Designing a minibinder against a DUF2007 domain

The target is a DUF2007 domain-containing protein from a Flavobacteriales bacterium.

Target sequence: MNNNWVNILSSEDLFKIEIVTQMLKNNKIDAVIINQKDSSYNLFGSSMLYVRREHVEKSIELIQKHNE

Starting binder sequence: SAASFAKFLADNPEINDALGGRPEQINAEPENDEEAELILKALLKVLKKKLAKTTDPKRRAQLEKVIKEVEKFIKELKAQQ

In silico complex, binder last:
């Protein structure tokens, strides 16, 4: 991933991380999910949430508020 | 460095707890010290806001300790740049 995208969050639950990603998009934040795991090992299907570099601080704030 | 960031998060599990999520966790493998610092500064802001909303003295003391550890780690990262 290039330097403009920062991985801020990982999750073993794709459904939960998709909900978080949609919440960020609803708040005008560019957010994408990428599976970074080697699937040959079946290591719990971790998913990685990337946001634009300029949105890292706001994204983490929104994630905390979302999970309150 | 990335290895020290992962250890820092492991030594301070309250950081992920402050985000309130399971199985969601802060990425432990930033690409470089600049990304680590960016994430840490964002976490610091969240922790300070949580402290402002926390009234239990024991929980306040735990948050204050973690905040100091985050600030210390940020200083260490900056000193290596």
């Amino acid at each position: 991933m290039n330097n403009n995208w920062v991985n801020i969050l990982s999750s073993e639950d794709l459904f939960k991380i998709e909900i978080v990603t949609q919440m960020l998009k609803n708040n005008k934040i560019d957010a994408v999910i990428i599976n970074q795991k080697d699937s040959s090992y079946n290591l719990f299907g971790s998913s990685m949430l990337y946001v634009r570099r300029e949105h890292v601080e706001k994204s983490i704030e929104l994630i905390q508020k979302h999970n309150e | 460095s990335a290895a020290s960031f992962a250890k820092f998060l492991a030594d301070n599990p309250e950081i992920n707890d402050a985000l309130g999520g399971r199985p969601e966790q802060i990425n432990a493998e930033p690409e470089n010290d600049e990304e680590a610092e960016l994430i840490l500064k964002a976490l610091l802001k969240v922790l300070k806001k949580k402290l402002a909303k926390t009234t239990d003295p024991k929980r306040r003391a735990q948050l204050e300790k973690v905040i100091k550890e985050v600030e210390k780690f940020i200083k260490e990262l900056k000193a290596q740049q």

Every structure here is a model, and every statement about binding is a prediction drawn from it, not a measurement.

For the I26Y variant, we'd expect stronger binding than for the starting design. The binder's I26, in its third helix, only grazes target I8, L9 and I60. Tyrosine rests against I8 and L9 and hydrogen-bonds to the I8 backbone, while binder I39 gains contact with target I60. The longer side chain probably makes better use of this hydrophobic patch. This variant becomes the template, the best design so far, on which further swaps are made.

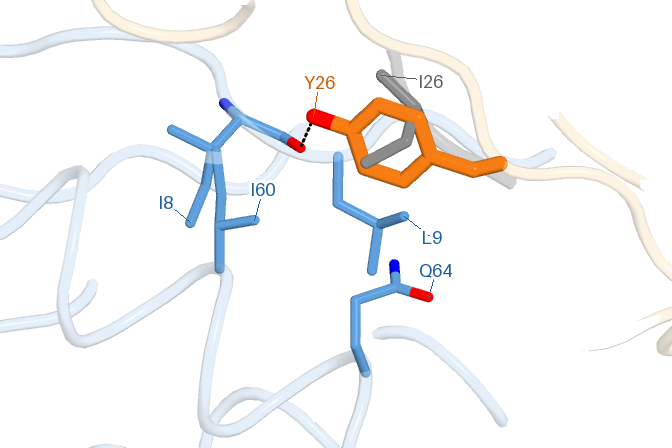
I26Y near target I8, L9, I60 and Q64, with the old side chain in gray, the new one in orange and target residues in blue. Only one of the repeated predictions is pictured each time, with dashes for its possible hydrogen bonds; a bond that most other predictions lack is treated as absent in the text.

The E29K/E35D/L38E variant is predicted to associate with the target far less readily than the template. In the binder's loop, position 29 loses its backbone hydrogen bond to target N7. In the fourth helix, D35 and E38 both form salt bridges with target R53, but Y26 loses its hold on target I8. The new charge pairs evidently do not compensate. Placing a carboxylate against the nonpolar target V56, where L38 sat, may be costly, though the swaps are not separated here.

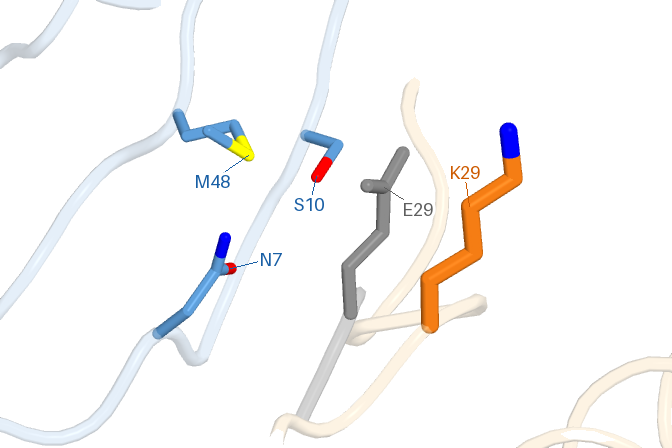
E29K with target N7, S10 and M48.

R22L/Y26L/V46I improves predicted binding. Binder R22 had no lasting contact, whereas L22 lies against target Q64. L26 trades tyrosine's contacts with target I8 and L9 for packing against I60 and I63, and pairs its backbone with that of S10. Binder I46 touches target E61 and Q64, as valine did, and binder Q25 gains hydrogen bonds to target K16 and N67. Leucine at 26 seems to link the target's strand and helix, but the credit belongs to the swaps as a group. All three carry forward in the new template.

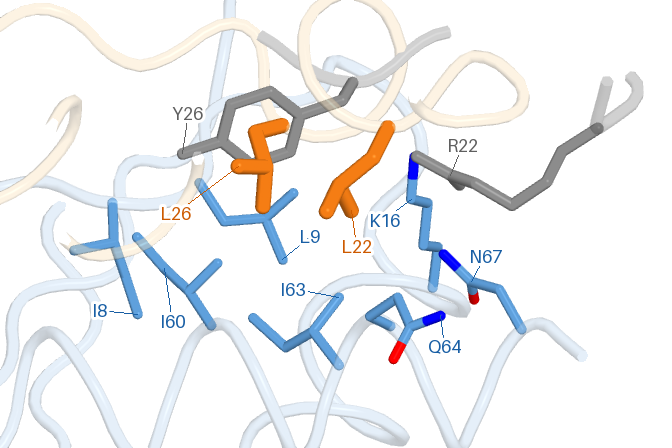
Y26L and R22L with target I8, L9, K16, I60, I63, Q64 and N67.

With K7R/Q25N/E76K, we'd expect binding to be much weaker than the template's. Binder positions 7 and 76 have no stable contact with the target before or after. N25 lacks glutamine's hydrogen bonds to target K16 and N67, and its neighbor L26 comes away from target S10, I60 and I63. That disruption could account for the drop, but it does not tell us which swap causes it.

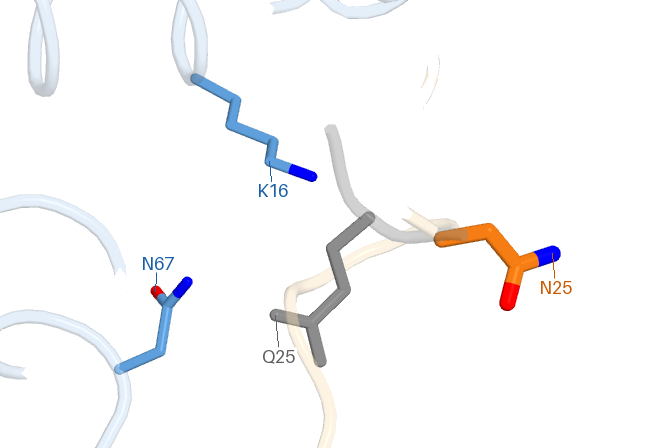
Q25N with target K16 and N67.

The L26V variant should associate far less readily than the template, according to the model. Valine only brushes target I8 and I60, giving up leucine's packing against I60 and I63 and its backbone pairing with S10. Binder Q25, N27 and L38 lose contacts too. This lone swap shows that being hydrophobic is not enough at 26. Valine, like the original isoleucine, branches close to the backbone, and that shape probably reaches poorly into the patch.

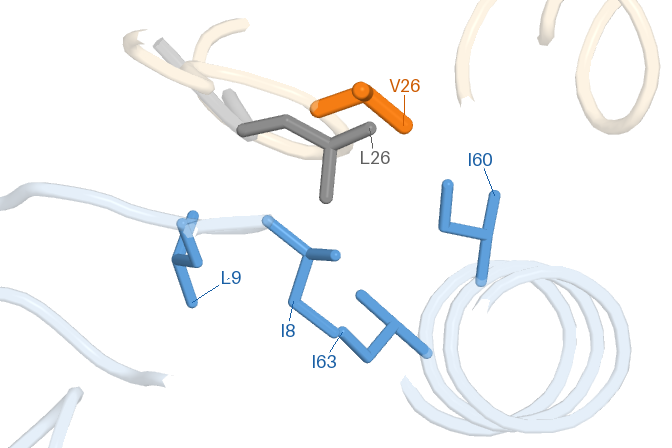
L26V with target I8, L9, I60 and I63.

E35D has essentially no effect on predicted binding, so the template stays. Aspartate keeps the contact with target V6 and forms a salt bridge with target R53, while binder E34 loses its own bridge to that arginine. One acid appears simply to replace another as its partner.

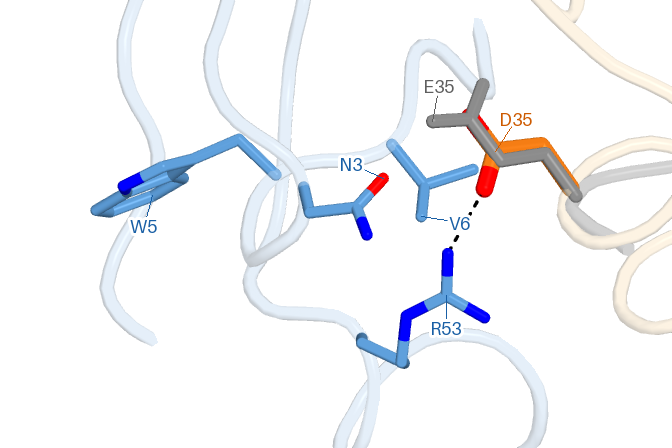
E35D with target N3, W5, V6 and R53.

For Q25N alone, we'd expect binding on par with the template's. The shorter amide loses the hydrogen bond to target N67 but adds one to target K16, and the backbone bond to K16 survives. This swap is therefore not enough to explain the K7R/Q25N/E76K result. That drop presumably involves the distant swaps, in a way the contacts do not reveal.

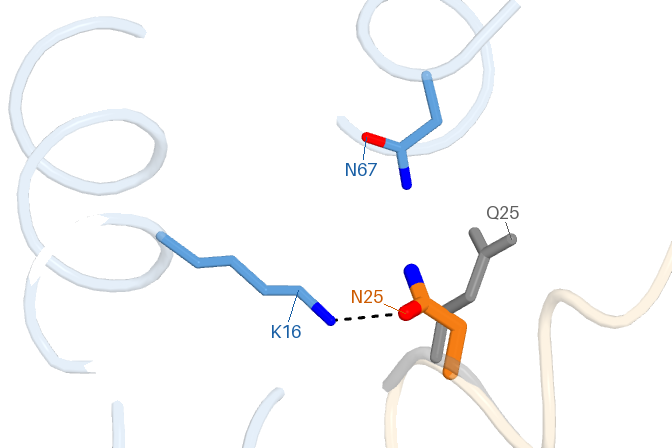
Q25N with target K16 and N67.

The L38I/I39L/K50G variant is modeled as associating much less readily than the template. The binder sits differently: positions 38 and 39 leave target R53, V56, V6 and I60, with I38 now meeting target I19, Q22 and M23, and L39 meeting I19. Binder K50 was only just touching target Q64. Exchanging leucine and isoleucine preserves size but changes shape, and glycine tends to destabilize a helix. Either could unseat the fourth helix.

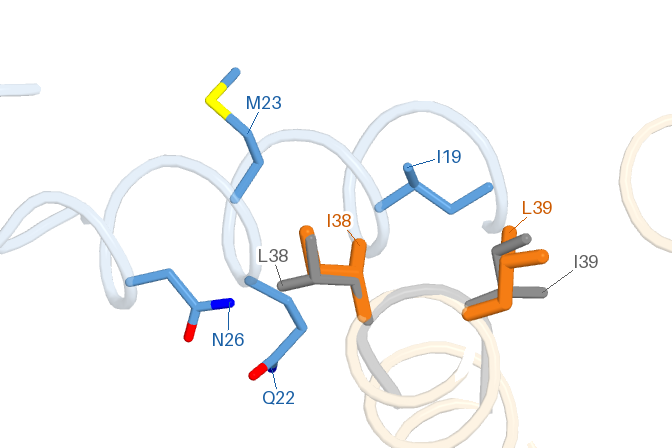
L38I and I39L near target I19, Q22, M23 and N26, with the old binder laid onto the new pose.

E29K leaves predicted binding about where it was. Like glutamate, lysine hydrogen-bonds through its backbone to target N7 and lies against target M48, so the sign of the charge seems unimportant. Since E29K and E35D are each tolerated alone, L38E becomes the main suspect in E29K/E35D/L38E, although that variant came from an earlier template.

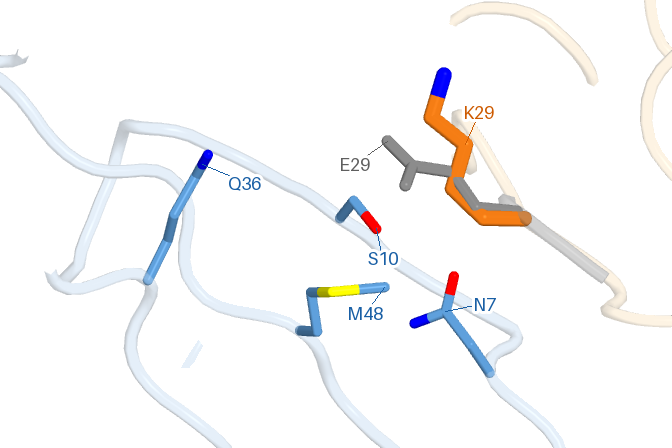
E29K with target N7, S10, Q36 and M48.

For the L26A/A28E/K45L variant, we'd expect far weaker binding than the template's. The model finds no reliable placement, so we can reason only from the old contacts. Alanine is probably too short to reach target I60 and I63, E28 brings a charge to where binder A28 touched the hydrophobic target I8, and L45 cannot form lysine's salt bridges with target E57 and E61. Any of these could contribute.

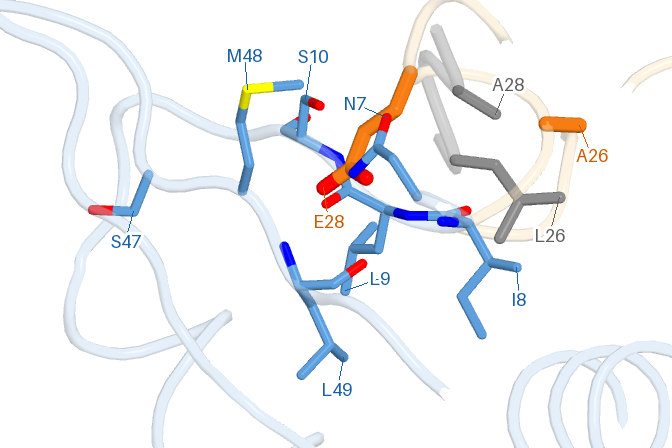
L26A and A28E near target N7, I8, L9, S10 and M48, with the variant laid onto the earlier design's pose.

The L22A/L26F/I46K variant is predicted to associate far less readily than the template. Its position on the target is uncertain. The swaps shorten the binder side chain that lay against target Q64, put a rigid ring where leucine met target I60 and I63, and replace the hydrophobic contact with target E61 and Q64 by a charged one. We should not blame the ring outright, because tyrosine at 26 improved on the starting design.

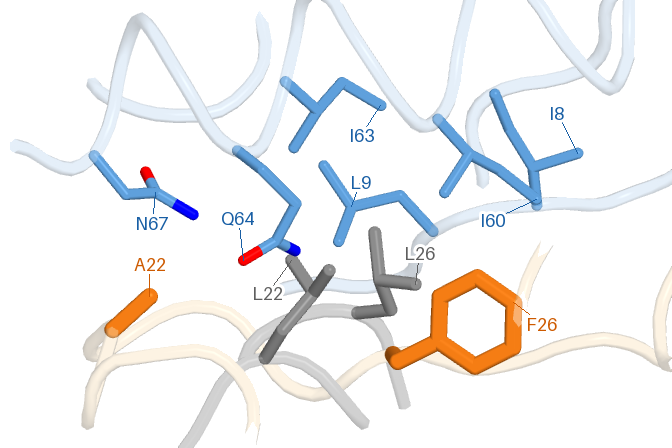
L26F and L22A with target I8, L9, I60, I63, Q64 and N67.

N27F/E29G/L43F sharply weakens predicted binding. In the binder's loop, F27 touches target S10 without the former backbone hydrogen bond, and G29 loses target M48 and scarcely reaches N7. Binder F43 gains packing against target I60, but binder L26, A28 and I39 lose contact with target I60, I8 and V6, respectively. A bulky ring and a flexible glycine may together loosen the loop from the target's strand.

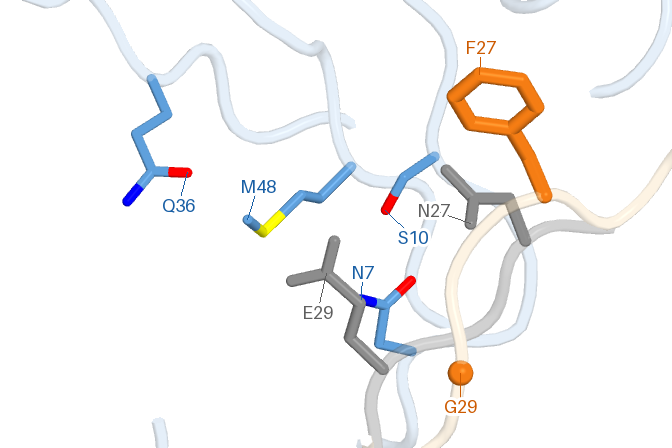
E29G and N27F with target N7, S10, Q36 and M48.

With E35M/L38E/K45H, we'd expect binding to fall well below the template's. No dependable arrangement of the complex emerges. All three swaps lie on the binder's fourth helix, where E35 touched target V6, L38 covered target R53 and V56, and K45 paired with target E57 and E61. Histidine is shorter than lysine and mostly uncharged, making it a poor partner for those acids. L38E again accompanies a large loss, though it is not isolated.

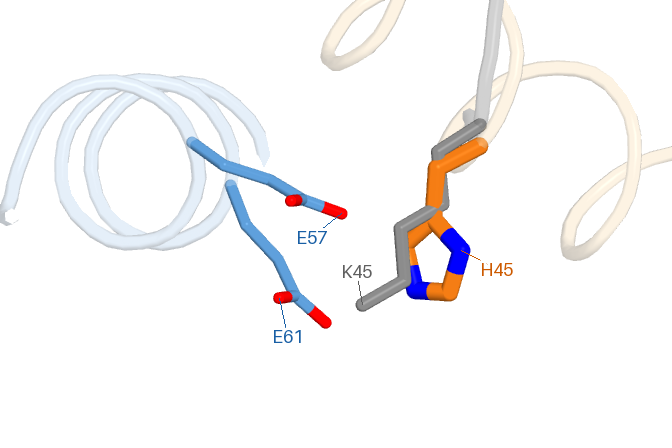
K45H with target E57 and E61.

The S4N variant should, by the model, associate about as readily as the template. Position 4 lies in the binder's first helix, and neither serine nor asparagine makes a lasting contact with the target. A mild polar exchange away from the interface has little to act on.

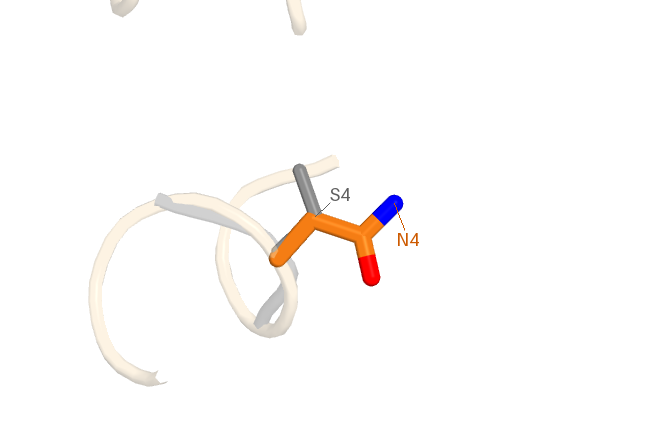
S4N, with no target residue close enough to be drawn.

L26Q/E35Q/I39V greatly weakens predicted binding. Binder Q26 keeps none of leucine's contacts, and V39 retains target I60 but loses V6. Binder Q35 gains hydrogen bonds to target N3 and W5, while binder Q25 lets go of target K16 and N67, and binder L38 of target V56. New polar bonds near the target's N-terminus apparently cannot replace the central hydrophobic packing. Given the L26V result, L26Q is a likely contributor.

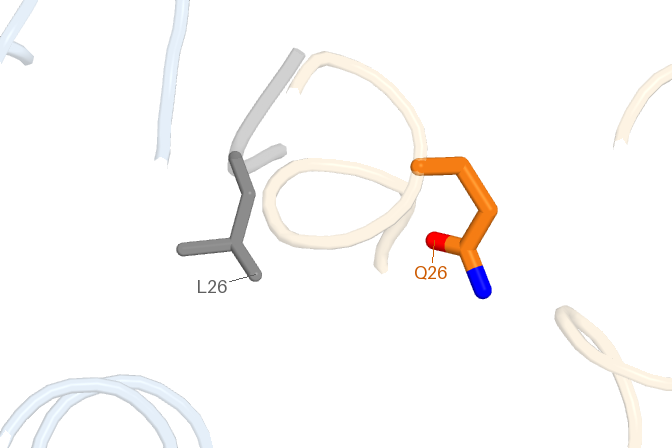
L26Q, with the old binder laid onto the new pose and no target residue close enough to be drawn.

For the I46V variant, we'd expect binding similar to the template's. Restoring the binder's original valine loses the contact with target E61 but keeps Q64. The extra carbon seems to matter little, which suggests that the gain from R22L/Y26L/V46I comes mainly from positions 22 and 26.

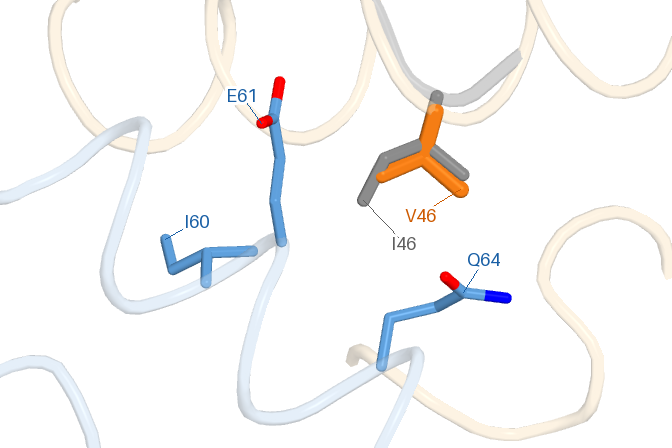
I46V with target I60, E61 and Q64.

The N27H variant is predicted to associate as readily as the template. Histidine preserves the hydrogen bond from the binder's backbone to target S10. A backbone bond needs no particular side chain, provided the loop holds its shape, as it appears to here.

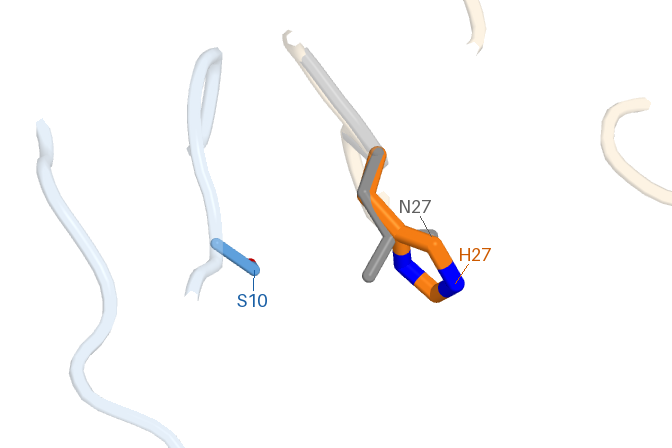
N27H with target S10.

L43F makes no appreciable difference to predicted binding. Binder L43 hardly reaches target I60, and phenylalanine settles against it, so an added contact need not bring a gain. This also points to the loop swaps, or to the combination, as the source of the loss in N27F/E29G/L43F.

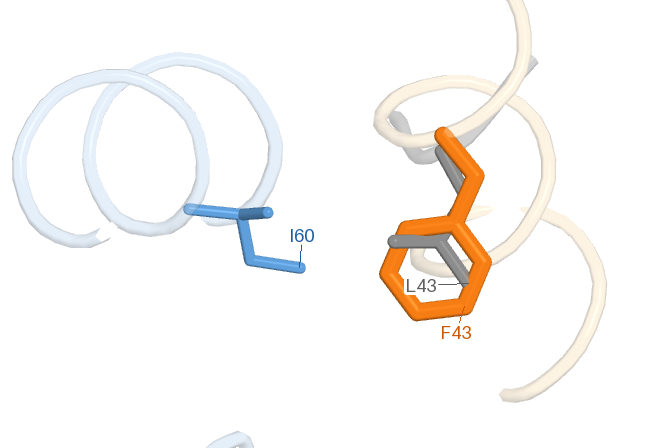
L43F with target I60.

The best design overall is the template produced by R22L/Y26L/V46I, which differs from the start by R22L/I26L/V46I. It is predicted to bind far better than the starting design, and its interface is modeled with confidence.

Final binder sequence: SAASFAKFLADNPEINDALGGLPEQLNAEPENDEEAELILKALLKILKKKLAKTTDPKRRAQLEKVIKEVEKFIKELKAQQ

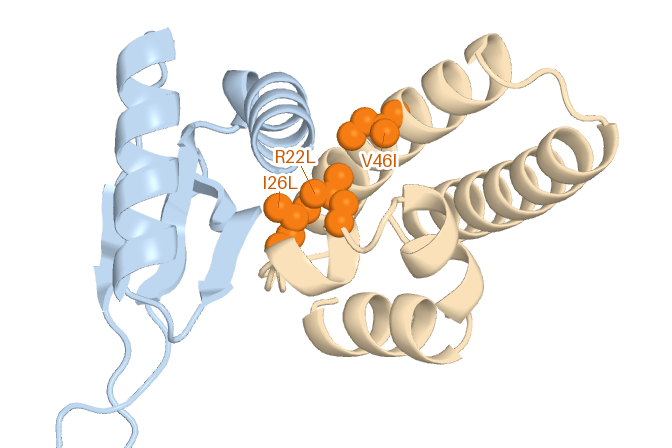
The whole final complex, with the target in pale blue, the binder in pale orange and the side chains that differ from the start as orange spheres.

The predictions favor a binder that covers the hydrophobic surface between the target's strand (V6, I8) and helix (V56, I60, I63). Binder position 26 has the clearest requirement: leucine reaches target I60 and I63 while its backbone pairs with S10, and shortening it to valine is costly. The favored design also has leucine at 22, alanine at 28, leucine at 38 and isoleucine at 39, though these are never varied alone. Either valine or isoleucine serves at 46.

Around this core, the models favor a binder segment from 25 to 29 whose backbone can hydrogen-bond to target K16, S10 and N7, with some freedom in the side chains at 25, 27 and 29. The best design meets target R53 with an acid at binder 34, and target E57 and E61 with lysines at binder 45 and 49.

The predictions argue against short or polar residues at binder 26 and, less directly, against charge at 28 or 38, glycine at 29 or 50, and removing the lysine at 45. Extra hydrogen bonds or salt bridges at the rim are not expected to make up for a disturbed hydrophobic center.